Interviewer: The target is PTS sugar transporter subunit IIA from Faecalibaculum rodentium.

Target sequence: MLIGRFSKSEKEKKAQEKKLKEIPAVKAEPNVVYSPVKGRAAFITECSDPVFNQKSMGDGMVFIPEEELIVSPVNGTVMMVFPTKHAIGIRTEEGTELLIHMGLNTVSLEGRPFELYVGEGDTVKAGQKIARMDLKAIEAEGLSTETPVVITSMQAVTVQNTGTVNWGDSVMTITQKD

Starting minibinder: VIRSSYMVYFADVASELLRLEREGGDVEEYVEEVLASVDDMDASDEDVERYAERVLGRASPRLAERFLEAFRRRRR

Predicted complex (target, then binder):
Amino acid sequence: MLIGRFSKSEKEKKAQEKKLKEIPAVKAEPNVVYSPVKGRAAFITECSDPVFNQKSMGDGMVFIPEEELIVSPVNGTVMMVFPTKHAIGIRTEEGTELLIHMGLNTVSLEGRPFELYVGEGDTVKAGQKIARMDLKAIEAEGLSTETPVVITSMQAVTVQNTGTVNWGDSVMTITQKD
Amino acid sequence: VIRSSYMVYFADVASELLRLEREGGDVEEYVEEVLASVDDMDASDEDVERYAERVLGRASPRLAERFLEAFRRRRR
Repeated sequence: MLIGRFSKSEKEKKAQEKKLKEIPAVKAEPNVVYSPVKGRAAFITECSDPVFNQKSMGDGMVFIPEEELIVSPVNGTVMMVFPTKHAIGIRTEEGTELLIHMGLNTVSLEGRPFELYVGEGDTVKAGQKIARMDLKAIEAEGLSTETPVVITSMQAVTVQNTGTVNWGDSVMTITQKD
Repeated sequence: VIRSSYMVYFADVASELLRLEREGGDVEEYVEEVLASVDDMDASDEDVERYAERVLGRASPRLAERFLEAFRRRRR
């Protein structure tokens, strides 16, 4: 809970962030990707959108969040936040580029379902809170909450866990090239 | 030169084209909107074609051909 010298808006933001579930610290290992969601995880080829399921945006996984909190899947630097806030790009400490695309066709919602806690240039750690995704608002528009996490620098992945996941569970590893 | 934000843009364009075609929406009108936006990009014609081929080409070769034909006509 925020107290003291902050403005009312800053106080409200900190209180909201504190309400989000605390998750255990992630001891990130090189080239390991952790679940950004609490919910379900599947192979990217199971995504309902052909743009992602054909791996046009890279190899990876698709997540189906059951709670609104999104955490960073890796240690790295935020390299891109799309203007409509539905997509976040992170360069890992190992130099690979990863995209989190929150929902499908959600660019059309013009940022309304998304609240970001990070911006371009920020350093992030695996398990760090990075966004809130209003699942009910997305579903009310008739859109999917499926959330691709793909390696846009085109390295292959080995999927290690599917099905039910919690924030910070290890889910796949990135195969580095030479 | 490939930019991450342009790749995301074209991914979203591709997803929307697929949705419009499936739902009977106005694909031609959306293509025209996209072409106008592409005019303002800091990208060469070759890069735009590469984005479209990479993102649309696997998901829908038909929509990729349609978009590329419209793009090329606009540039001539």

Designer: All structures and binding effects discussed here are computed predictions, not measurements.

Interviewer: The first candidate carries Ala14→Ile, Ser15→Asn and Glu16→Phe in the binder's first helix. What happens?

Designer: It ranks far lower, with no reliable bound arrangement. In the baseline, Ser15 hydrogen-bonds to the target's Asp49 and Asn105, while Ala14 and Glu16 only graze the target. Larger side chains may crowd this stretch, but no mutation can be singled out.

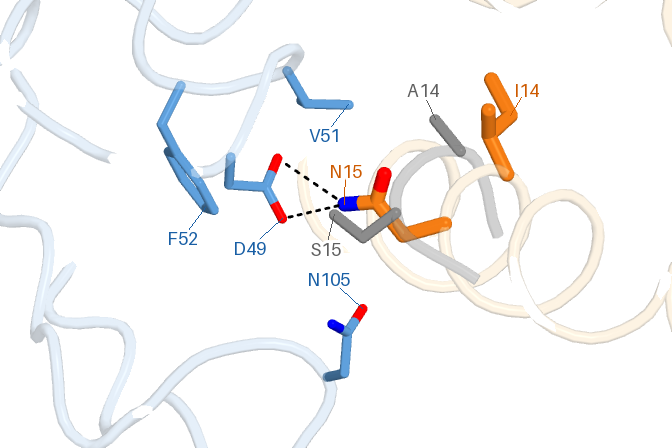
Ser15→Asn and Ala14→Ile near the target's Asp49, Val51 and Asn105, with old side chains gray, new ones orange and target residues blue. Dashes in these pictures mark polar contacts in a single prediction; the text goes by what most predictions agree on, which may be fewer bonds.

Interviewer: What about Asp12→His, in the same helix?

Designer: The predicted effect is negative. Aspartate hydrogen-bonds to the target's His86 and His101; histidine loses those bonds and only rests against the target's Val107. That histidine pair probably prefers a compact, negatively charged acceptor.

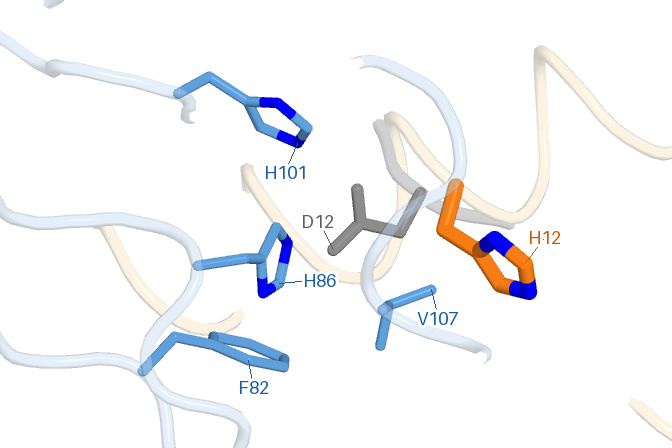
Asp12→His with the target's His86, His101 and Val107.

Interviewer: And Leu18→Lys, further along?

Designer: That is predicted to be very harmful. Both residues lie against the target's Pro50, but the binder's Ala59 loses its own contact with that proline. A charge may suit this nonpolar spot poorly.

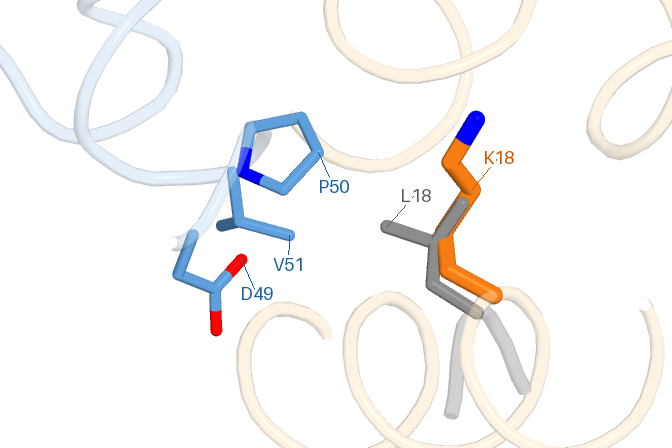
Leu18→Lys beside the target's Asp49, Pro50 and Val51.

Interviewer: How does Arg19→Pro fare?

Designer: It ranks lower. Arginine leans on the target's Asn105, whereas proline makes no lasting contact, and Ala59 again leaves Pro50. Lacking a backbone amide hydrogen, proline may also distort the first helix.

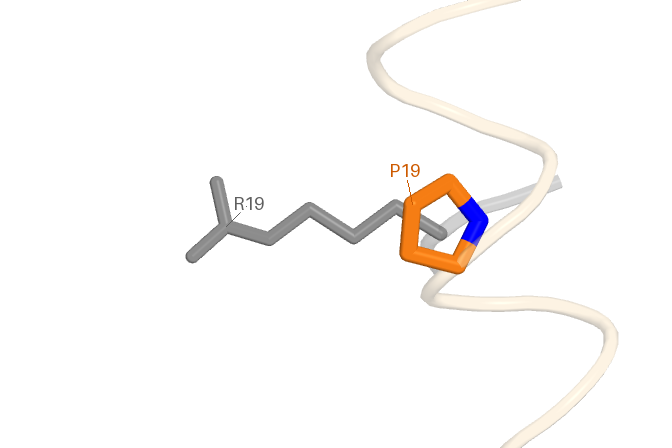
Arg19→Pro, with the old binder overlaid on the new pose.

Interviewer: Suppose Val8→Leu and Tyr9→Val are combined with Arg54→His in the third helix?

Designer: The predicted effect is strongly negative. Position 8 still meets the target's Met80, Phe82 and Leu99, and position 9 still meets Phe82. His54 bonds to the backbone of the target's Ser56, while the binder's Val55 loses its bond to that serine. Such similar contacts leave the large drop unexplained.

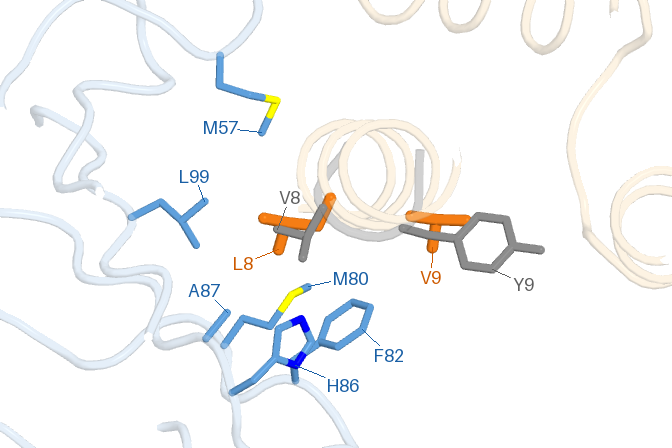
Val8→Leu and Tyr9→Val with the target's Met80, Phe82 and Leu99.

Interviewer: What does Leu18→Asp do?

Designer: It is predicted to be harmful. Aspartate hardly reaches the target's Pro50, probably being too short and polar to cover the ring as leucine does. A new bond from the binder's Arg58 to the backbone of the target's Gln54 does not compensate.

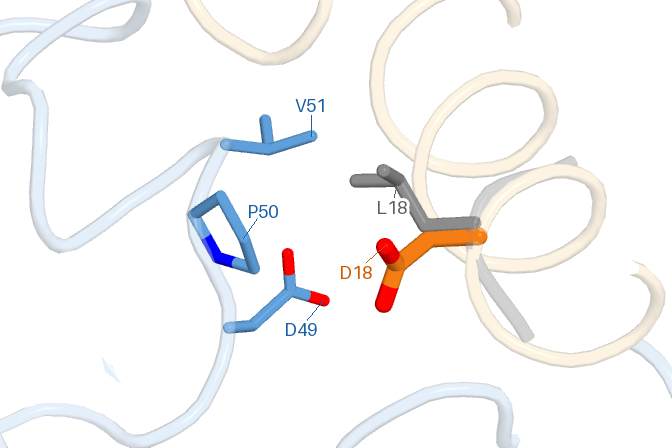
Leu18→Asp near the target's Asp49, Pro50 and Val51.

Interviewer: And Leu18→Ile?

Designer: This candidate ranks higher and becomes the baseline. Isoleucine keeps the Pro50 contact, although Val55 loses its bond to the target's Ser56. The contacts don't explain the gain; perhaps the differently branched hydrocarbon fits the proline better.

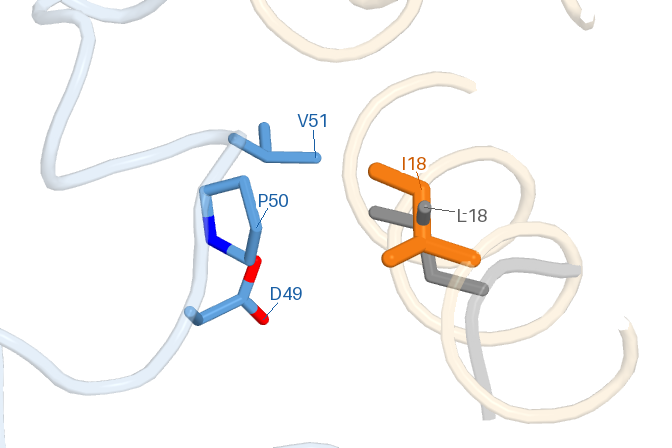
Leu18→Ile alongside the target's Asp49, Pro50 and Val51.

Interviewer: What comes of Asp12→Phe, Ser15→His and Glu16→Asn together?

Designer: They are predicted to be very harmful, and no dependable binding pose emerges. Phenylalanine cannot reproduce Asp12's bonds to the target's histidines, and histidine is much bulkier than the serine that bonds to the target's Asp49. Either could contribute.

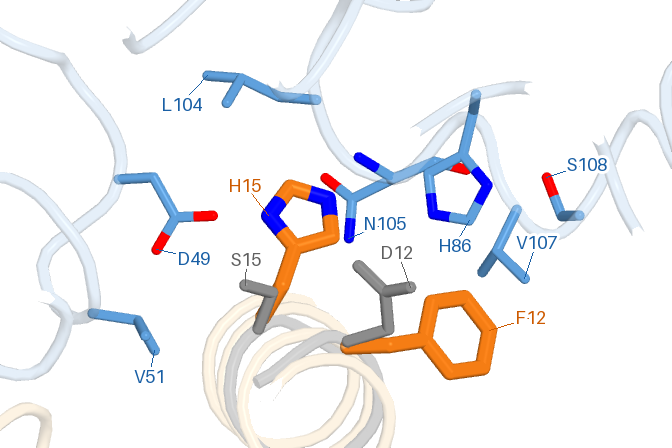
Asp12→Phe and Ser15→His overlaid on the baseline pose, near the target's Asp49, His86 and Val107.

Interviewer: How about Ser4→Gln, Ala11→Glu and Ser15→Ala?

Designer: That candidate ranks much lower. Gln4 gains contacts, including bonds to the target's Thr152 and Leu98 backbone. But Glu11, replacing a small residue against the target's Met57, brings negative charge near Asp49, and Ala15 cannot bond to that aspartate. Asp12 also loses its histidine bonds. Repulsion and lost bonds plausibly outweigh the gains.

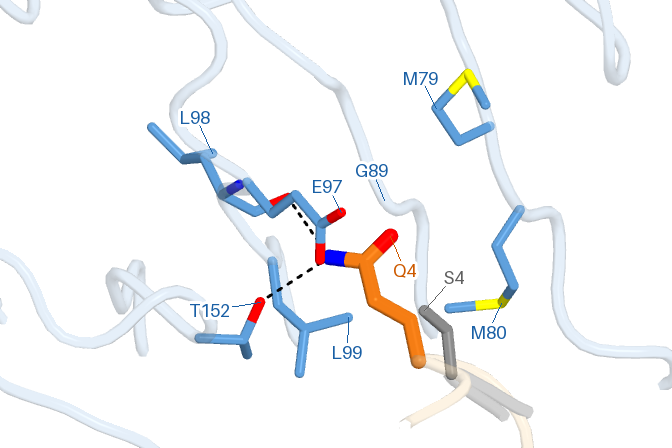
Ser4→Gln with the target's Met80, Leu98 and Thr152.

Interviewer: And Tyr9→Ile and Ala14→Phe, with Ala59→Val in a binder loop?

Designer: The predicted effect is negative. Ile9 only brushes the target's Phe82, where tyrosine sat against the ring. Phe14 adds no real contact, and Val59 keeps the target's Pro50 but loses Val51. Arg54's bond to the target's Ser56 also disappears. Poorer packing may be responsible, though the mutations cannot be separated.

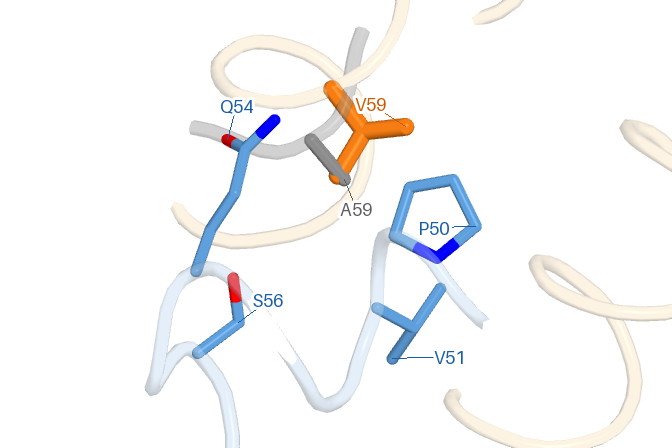
Ala59→Val near the target's Pro50, Val51 and Gln54.

Interviewer: What about Ser4→Leu and Ser5→Asp, plus Ala64→Lys in the fourth helix?

Designer: The combination is predicted to be helpful and becomes the baseline. Both serines only skimmed the target. Now Leu4 nestles against the target's Met79, Met80 and Thr152, and Asp5 meets Met80; position 64 stays out of contact. Covering the greasy methionines is a plausible benefit, but no mutation earns the credit alone.

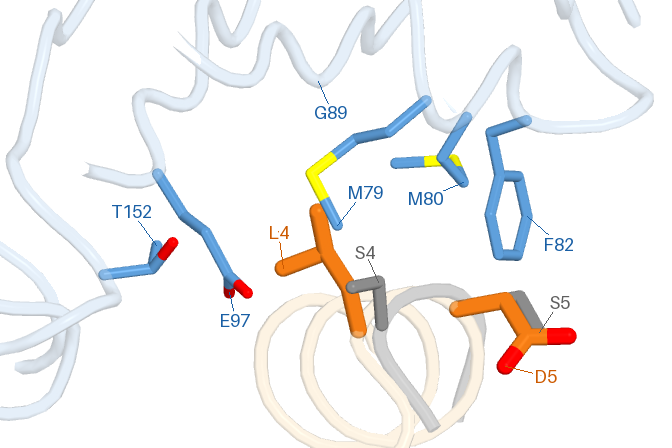
Ser4→Leu and Ser5→Asp with the target's Met79, Met80 and Thr152.

Interviewer: Does Arg58→Leu, in the loop, matter?

Designer: It ranks about level, so the baseline stays. A hydrogen bond to the backbone of the target's Gln54 gives way to packing against that residue, apparently an even trade.

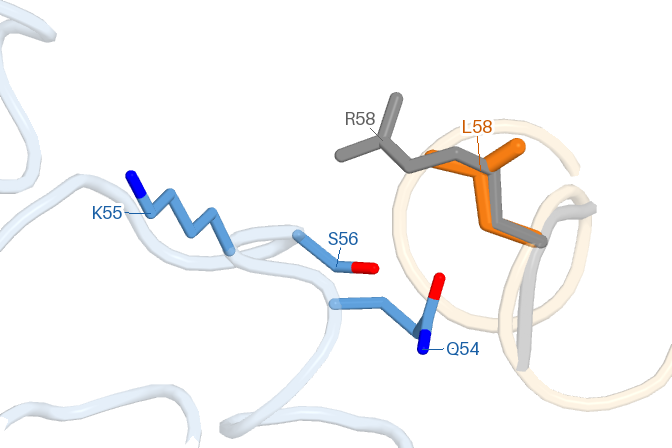
Arg58→Leu beside the target's Gln54, Lys55 and Ser56.

Interviewer: And Glu16→Leu?

Designer: It is predicted to be harmless, but brings no gain and isn't kept. Either side chain just grazes the target's Asn105, so its chemistry probably matters little.

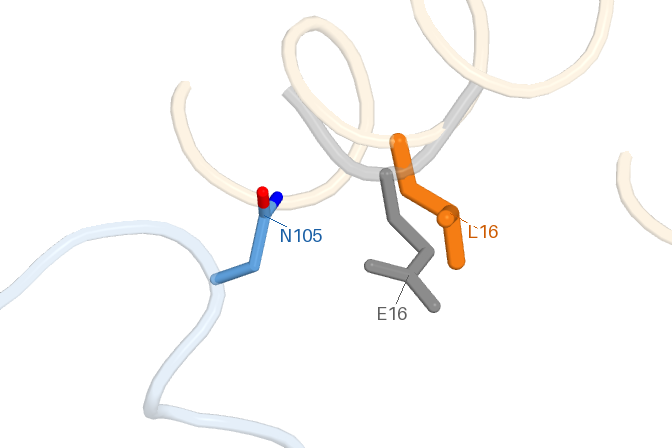
Glu16→Leu near the target's Asn105.

Interviewer: What of Asp40→Glu, in the second helix?

Designer: The predicted effect is neutral, and the baseline stands. The charge is preserved, and neither residue holds a contact with the target.

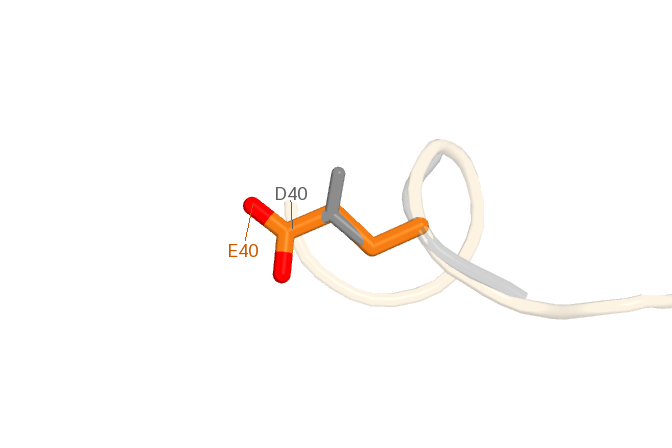
Asp40→Glu, with no target residue close enough to draw.

Interviewer: How does Asp12→Tyr do?

Designer: It ranks far lower. Tyrosine lies against the target's Asn105 and Val107 but forfeits the bonds to His86 and His101. The binder's Tyr9 also leaves Phe82, and Ala59 leaves Val51, suggesting that the bulky ring shifts the binder.

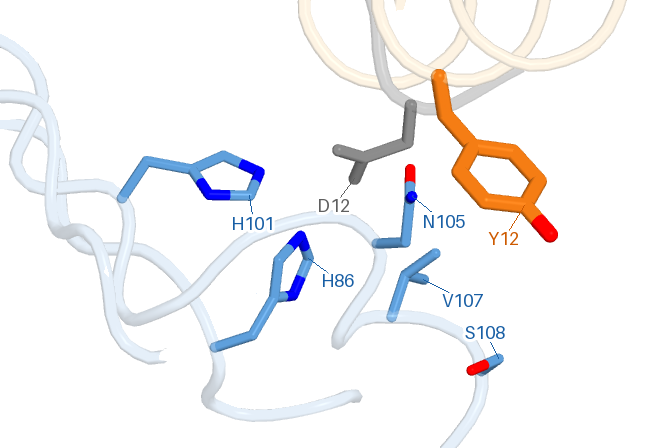
Asp12→Tyr with the target's His86, His101, Asn105 and Val107.

Interviewer: Which design is best overall?

Designer: The one carrying Ser4→Leu, Ser5→Asp, Leu18→Ile and Ala64→Lys. It ranks far above the start, with a confidently predicted interface.

Final sequence: VIRLDYMVYFADVASELIRLEREGGDVEEYVEEVLASVDDMDASDEDVERYAERVLGRASPRLKERFLEAFRRRRR

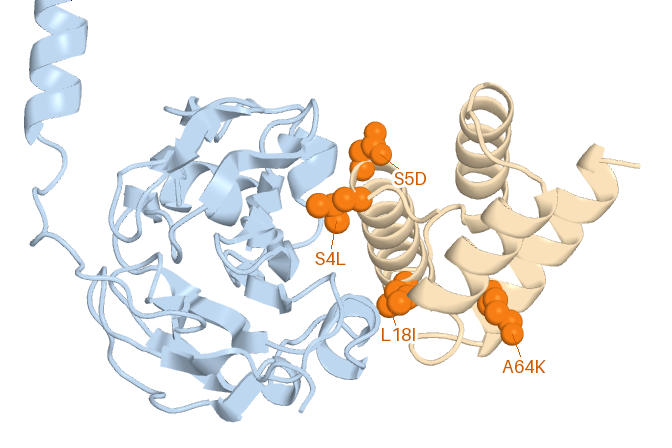
The final complex, with the target pale blue, the binder pale orange and side chains that differ from the start as orange spheres.

Interviewer: So what does this target want from a binder?

Designer: The predictions favor a first helix with aspartate at position 12, bonding to the target's His86 and His101, and a branched nonpolar residue at 18, preferably isoleucine, against Pro50.

The best design also sets Leu4 on the target's methionine pair, Met7 and Ala11 on Met57, Val8 and Tyr9 on Phe82, and Ser15 in a bond to Asp49. Beyond that helix, the binder's Arg54 bonds to the target's backbone and Ala59 covers Pro50 and Val51. These preferences are less certain, since none was varied alone. Positions 16, 40 and 58 tolerate the substitutions tried.

The predictions argue against rings at 12, either charge at 18, proline at 19 and, more tentatively, an acid at 11 near the target's Asp49.